The starting design was a 71-residue minibinder, modelled with one of its strands paired against a strand of the target, a peptidase inhibitor family I36 protein from Actinomycetes (possibly a single domain of it).

Target sequence: MRKVKMMRTAAALALAVGTMTAVTATQAQAAEAAASHGCPSGYVCAYPGAGWNGDRPSHKWYTYGAHNLSNMVGTYRLYNNQTGGATVRTCTGYNGTGCQGYLPAGWYIDKDMTPINSITLQP

Starting binder sequence: MEVKVKRIEYDDYYVEEYTVDGVPFRIYYKDGKPFMVAFPASFDKLELILEVIKEILKENGYSDVKDLQKV

A model of the two together, with the target as the first chain:
Amino acid sequence: MRKVKMMRTAAALALAVGTMTAVTATQAQAAEAAASHGCPSGYVCAYPGAGWNGDRPSHKWYTYGAHNLSNMVGTYRLYNNQTGGATVRTCTGYNGTGCQGYLPAGWYIDKDMTPINSITLQP
Amino acid sequence: MEVKVKRIEYDDYYVEEYTVDGVPFRIYYKDGKPFMVAFPASFDKLELILEVIKEILKENGYSDVKDLQKV
Repeated sequence: MRKVKMMRTAAALALAVGTMTAVTATQAQAAEAAASHGCPSGYVCAYPGAGWNGDRPSHKWYTYGAHNLSNMVGTYRLYNNQTGGATVRTCTGYNGTGCQGYLPAGWYIDKDMTPINSITLQP
Repeated sequence: MEVKVKRIEYDDYYVEEYTVDGVPFRIYYKDGKPFMVAFPASFDKLELILEVIKEILKENGYSDVKDLQKV
């Protein structure tokens, strides 16, 4: 599995822009657009635990920029349901400082939010 | 089992996007170590996919996805 990485010439895997056939996954989700796990289109949502919490997010964010967090202890599922290819980052500092990685629209992570003090939403 | 891997480079980290039997997921790496695993919302985490991820993380010194959640 990791040995595929060592082949480097697995540039054929770039050919699997068919991972962008994740496209098909998002297309197959057309019927679930309104039920995007209770997260309205254009929002980033957080759910307590490593699951969808019965499609009931505990937190939602819409506006671009930094959002300081409070009392988010333990594992949350962070789901990016933004539009236009917008991303979200988790940040150990307040006001969008100390951020790591970009989570693309249509994707989620399960993350211990205890050390996270802000998130950033960006186009 | 058909496994495909694509590497995406960024300034201070890289991403390996895996596709296992048509189901994609991403592992994010910084300084040669995984720090985040992302999944498309259109697919629930499948038992098989979780086992594959566990094996990848094991090769990097972690026992489970949740060990990354604190990094």

Every structure here, like every reported effect on binding, came from computation rather than experiment.

On the binder's fourth strand and the loop after it, F39 and A41 made backbone hydrogen bonds with target Y108 and G106. Binder P24, R26, A38 and P40 gathered around target W107, and binder M36 rested on target I109. The binder's Y13, Y28 and F35 met the target loop from Q100 to Y102, while its Q69 and K70 lay along target D110 to D112. Each design was made from, and compared with, the best so far, called the template.

The first design, K4→Q, left computed binding about level. Neither side chain made lasting contact with the target from the binder's first strand. The pose moved and binder F35 came off target G101, but the starting design remained the template.

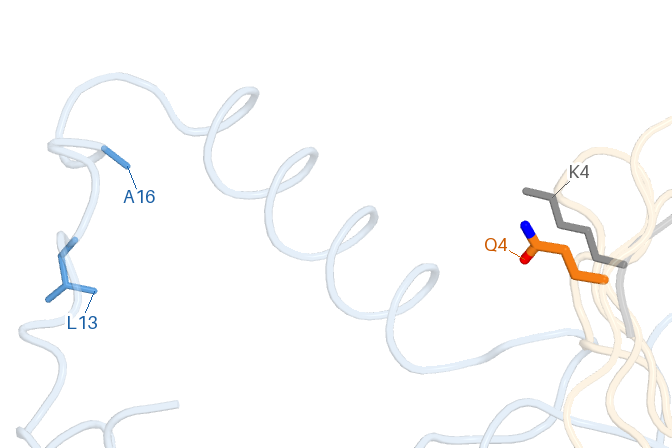
K4→Q near target L13 and A16, with the old side chain gray, the new one orange and target residues blue. The close-ups each come from a single predicted structure, whose polar contacts are dashed; the text goes by what most predictions agree on, which may be fewer bonds.

With E17→M/Y28→E, computed binding went down. Binder E17 had only grazed target W107, and methionine made no stable contact. Glutamate at 28 kept the hydrogen bond to the backbone of target Y102, but in the shifted pose binder Y13 lost its own bond there and P24 left target W107. New contacts from binder R26 and A41 evidently did not compensate. Losing the ring at 28 may have loosened this region, though either mutation could be responsible.

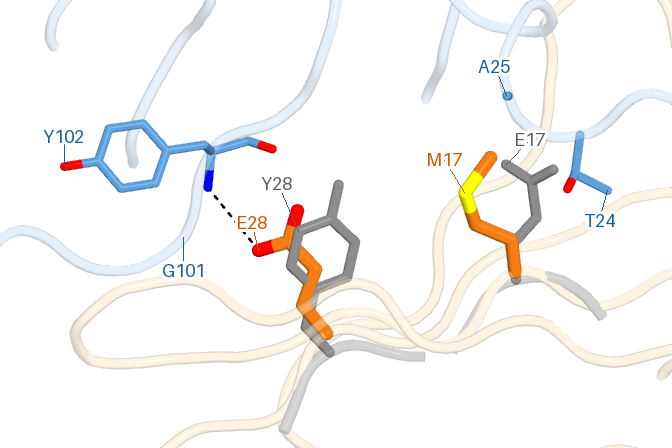
E17→M/Y28→E with target T24, A25, G101 and Y102, the old binder overlaid on the new pose.

V37→L gave a better predicted binder and became the template. Leucine, like valine, only brushed target Y108 and I109 from the fourth strand. However, the pose adjusted so that binder K45 no longer sat close to target R77. Separating those positive charges may have accounted for the gain.

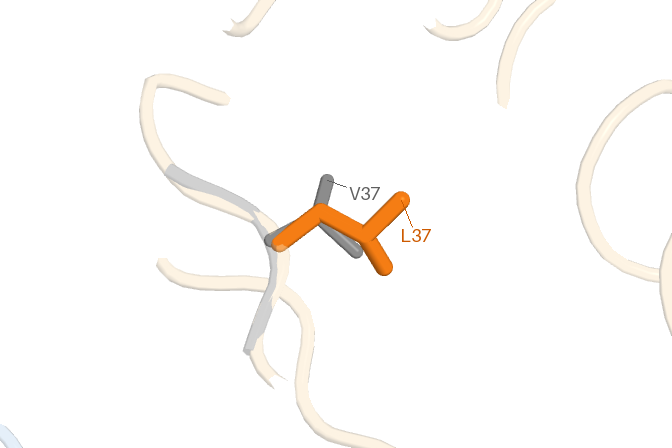
V37→L, with no target residue near enough to be drawn.

Computed binding fell sharply for F39→I/A41→P, and no reliable pose emerged. Binder F39 had lain against target Y108 and A41 against target W52 and Y79, and both had taken part in the backbone pairing. Isoleucine lacks the flat ring, and proline restricts the backbone and has no amide hydrogen to donate. Either could have upset the pairing.

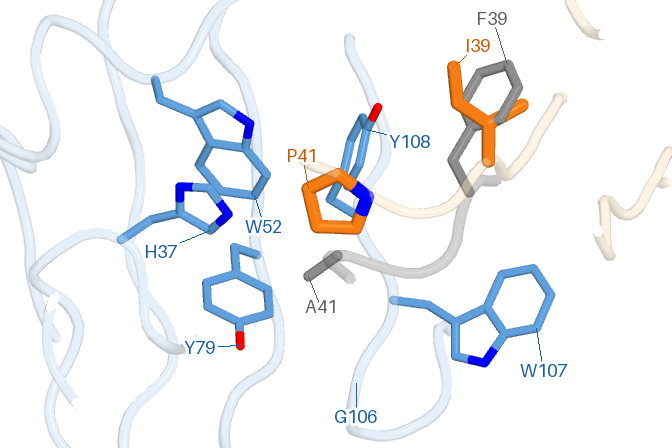
F39→I/A41→P overlaid on the earlier pose, with target W52, Y79 and G106 to Y108.

K30→T made little difference to predicted binding and was not kept. The lysine, on the binder's third strand, had no persistent target contact, and threonine just reached target Q100.

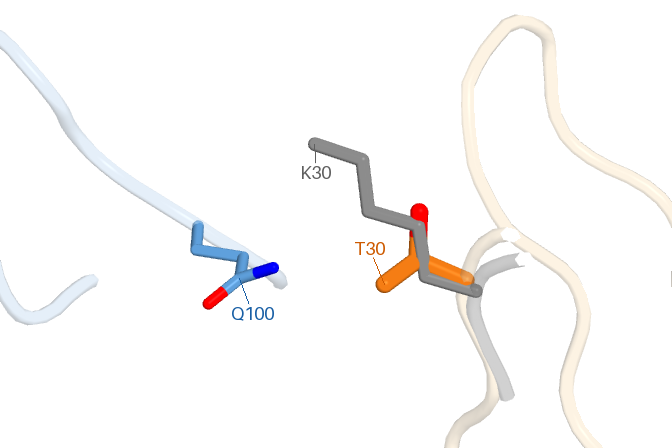
K30→T beside target Q100.

M36→E was a poorer predicted binder. Glutamate still rested on target I109, as methionine had, and added a salt bridge to target K111. The cost of stripping water from a carboxylate beside a hydrophobic residue probably outweighed that new bond.

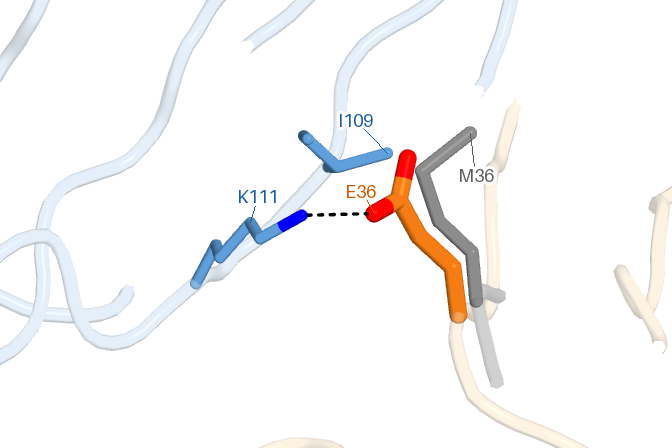
M36→E with target I109 and K111.

On its own, Y28→R sent computed binding far down and left the placement of the binder uncertain. In the template, this third-strand tyrosine had both leaned on target Y102 and hydrogen-bonded to its backbone. A flexible, charged arginine presumably could not reproduce the fit of a rigid ring against that loop.

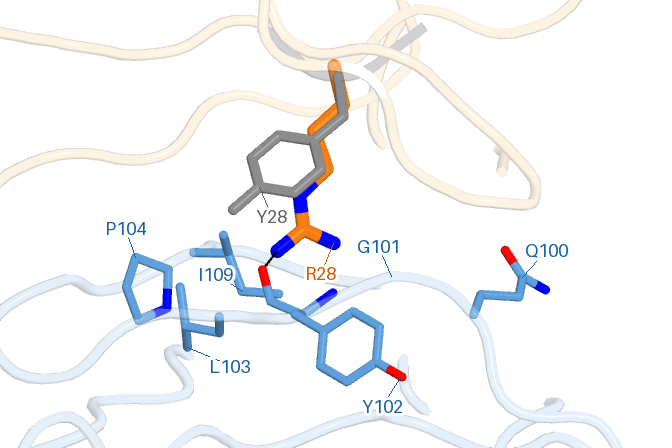
Y28→R with target Q100 to P104 and I109.

F39→M/A41→I/K70→H was a much poorer predicted binder, with no dependable pose. Binder K70 had made only glancing contact with target D112, so the other mutations were likelier causes. Methionine removed the ring lying on target Y108, and branched isoleucine may have been too large for alanine's place against target W52 and Y79.

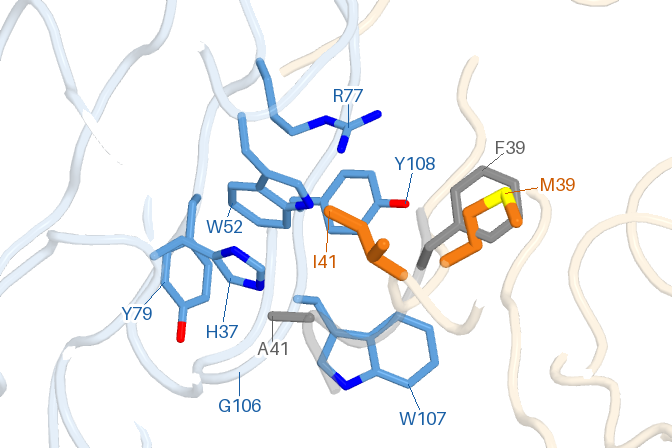
F39→M and A41→I overlaid on the earlier pose, with target W52, Y79 and G106 to Y108.

For Y28→I/A41→I, computed binding dropped steeply, and the complex could not be modelled with confidence. Isoleucine at 28 offered neither a ring nor a hydroxyl to target Y102, while at 41 it put extra bulk beside the backbone bond to target G106. Their separate effects could not be told apart.

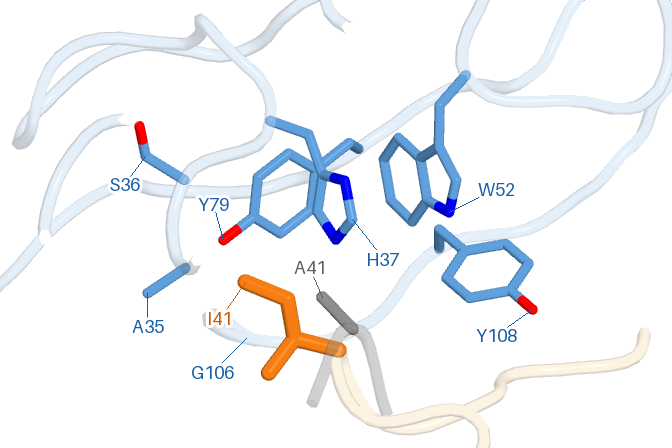
A41→I overlaid on the earlier pose, with target H37, W52, Y79 and G106.

Predicted binding held roughly steady with P24→L, and the template stayed as it was. Leucine took over proline's contact with target W107 from the binder's third strand, suggesting that either nonpolar side chain would serve. Binder A41 slipped off target W52 without evident cost.

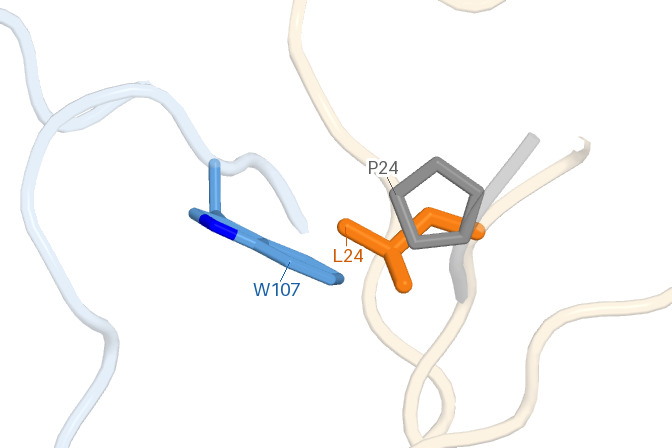
P24→L against target W107.

Computed binding went up with M36→Y, which was carried forward. Methionine had rested on target I109 alone. Tyrosine kept that contact, spread onto target Q100, G101 and K111, and hydrogen-bonded to both the side chain and backbone of target T90. Unlike the glutamate tried here, it offered a broad, uncharged surface with a polar tip, which likely suited this mix of hydrophobic and polar neighbors.

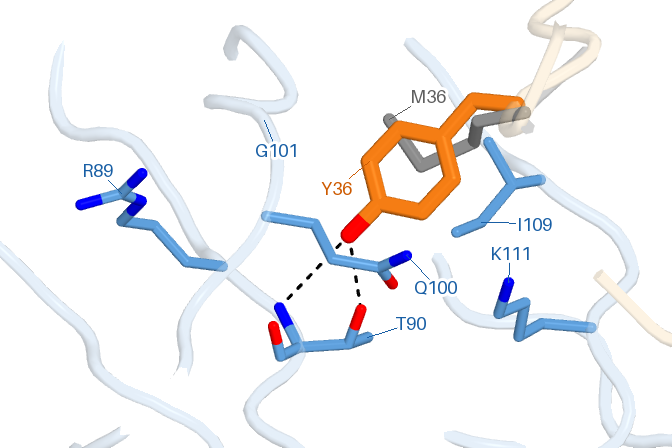
M36→Y with target T90, Q100, G101, I109 and K111, the old binder overlaid on the new pose.

E16→L/L46→P/L50→Y made a better predicted binder, and all three mutations entered the template. Binder positions 16, on the second strand, and 50, on the first helix, had no consistent target contact before or after. Proline at 46 skimmed target Y108, as leucine had. The pose shifted, but the contacts did not explain the gain or single out a mutation.

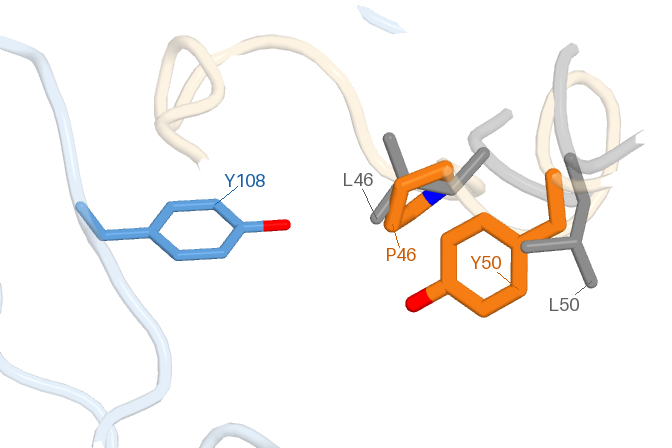
L46→P and L50→Y with target Y108, the old binder overlaid on the new pose.

R7→K produced no real change in computed binding and was set aside. It preserved a positive charge on the binder's first strand, where neither residue held on to the target.

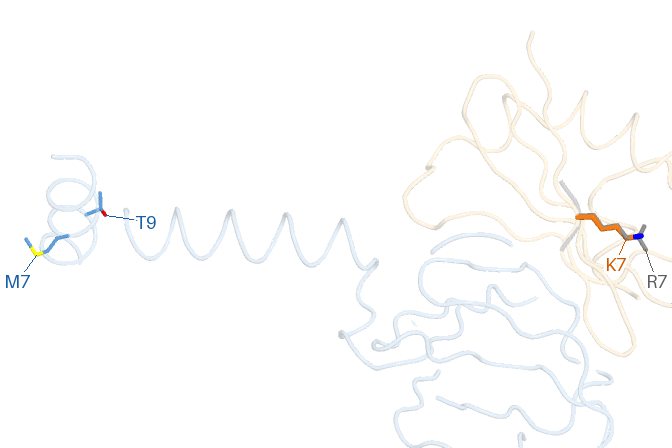
R7→K near target M7 and T9.

L48→R also came out about even in predicted binding and was not adopted. Neither residue at this position on the binder's first helix engaged the target. Binder P24 lost touch with target W107 as the pose moved, hinting that this contact was dispensable.

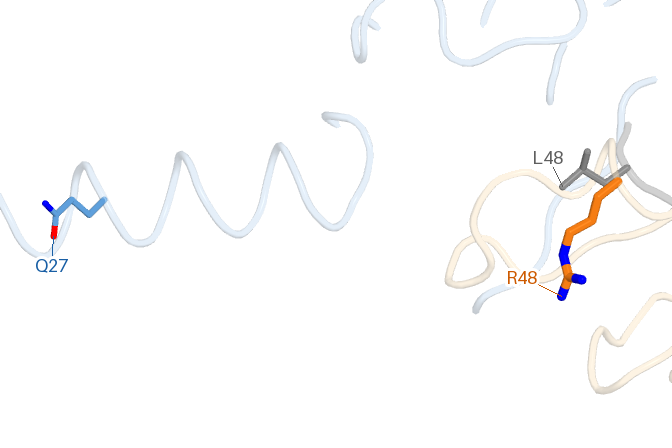
L48→R near target Q27.

After R7→Q/E55→M, computed binding was essentially unchanged, as was the template. The mutations removed charges from the binder's first strand and first helix, at positions with no regular target contact either way. Binder P24 again parted from target W107.

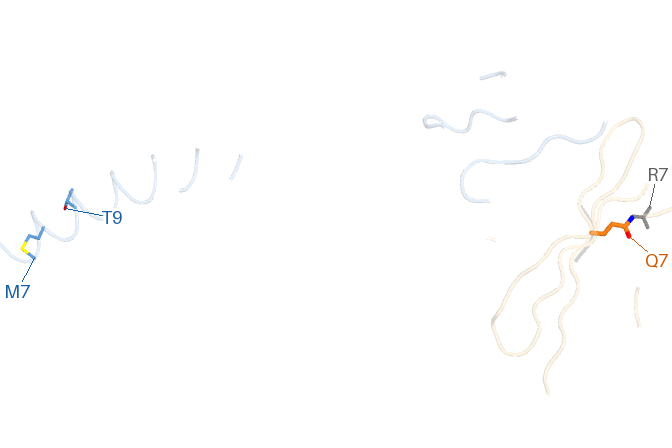
R7→Q near target M7 and T9.

K6→Y/F39→Q/F43→Y lowered computed binding. Glutamine at binder position 39 preserved the backbone pairing and the packing with target Y108, and even added a hydrogen bond to it. Position 43, in the following loop, lost its faint contact with the same residue, and position 6 stayed out of the interface. An amide may have been a weaker partner for the target's ring than phenylalanine, although that mutation was not isolated.

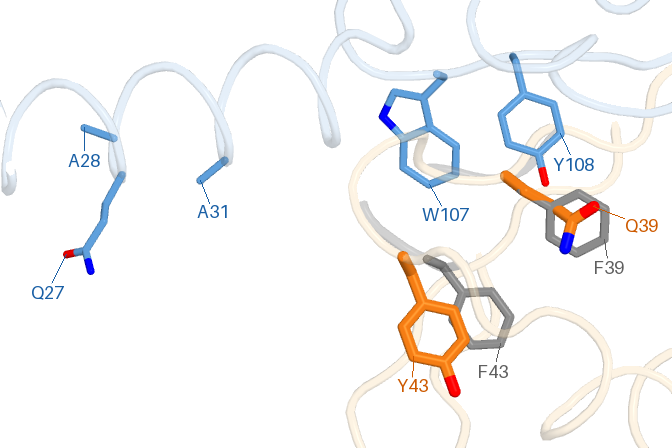
F39→Q and F43→Y with target Q27, A28, A31, W107 and Y108.

I8→H/K70→R raised computed binding and was kept. Binder position 8 had no sustained target contact before or after, and arginine at 70 gave up lysine's light touch on target D112. In the shifted pose, binder D44 settled against target H37 and W52 and formed a backbone hydrogen bond with W52, while binder P24 and A41 left target W107 and W52, respectively. The gain was probably indirect and could not be assigned to either mutation.

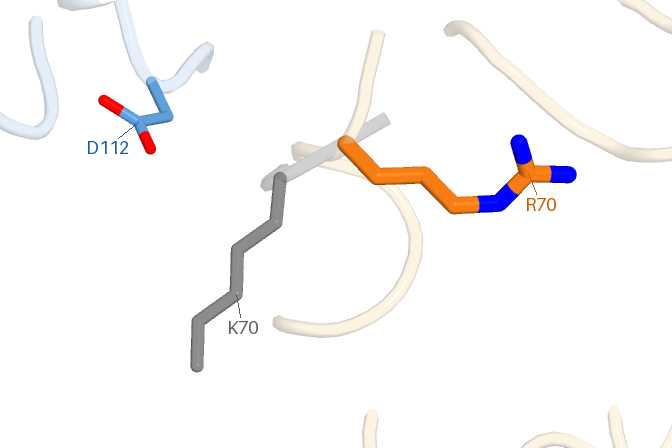
K70→R near target D112.

That design was the best overall, a far better predicted binder than the start, with a confidently modelled interface. It carried I8→H/E16→L/M36→Y/V37→L/L46→P/L50→Y/K70→R.

Final binder sequence: MEVKVKRHEYDDYYVLEYTVDGVPFRIYYKDGKPFYLAFPASFDKPELIYEVIKEILKENGYSDVKDLQRV

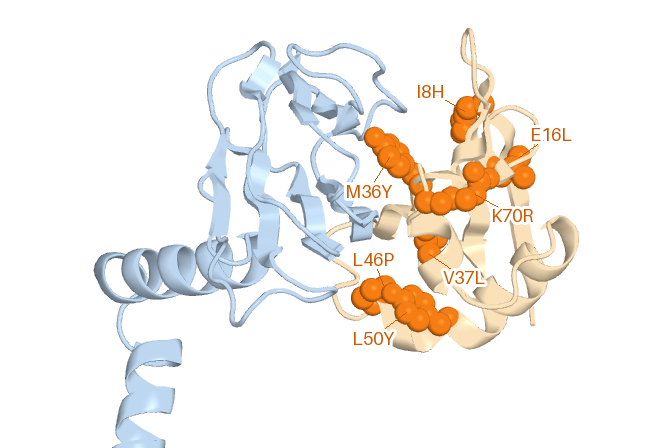
The final complex, with the target pale blue, the binder pale orange and side chains that differ from the start as orange spheres.

The predictions favored a binder whose backbone paired with target G106 and Y108, with phenylalanine at binder position 39 and a small alanine at 41. Every design that altered either was a poorer predicted binder, though always in combination with other mutations. Binder R26, A38 and P40 covered target W107. In the final pose, binder F43, D44 and P46 extended the interface around target Y108, H37, W52 and R77.

Against target Q100 to Y102, the models favored aromatic side chains: binder Y13, Y28, F35 and Y36. Tyrosine at 36, bridging target I109 and T90, gave the clearest direct gain in computed binding. Leucine was preferred to valine at 37, and substitutions at binder positions 4, 7, 24, 30, 48 and 55 mattered little.

The predictions argued against charged residues at binder positions 28 and 36 and, less firmly, against bulk or proline at 41, loss of the ring at 39, and a positive charge close to target R77. An added salt bridge or hydrogen bond was not enough to improve computed binding in designs that traded away a nonpolar side chain for it.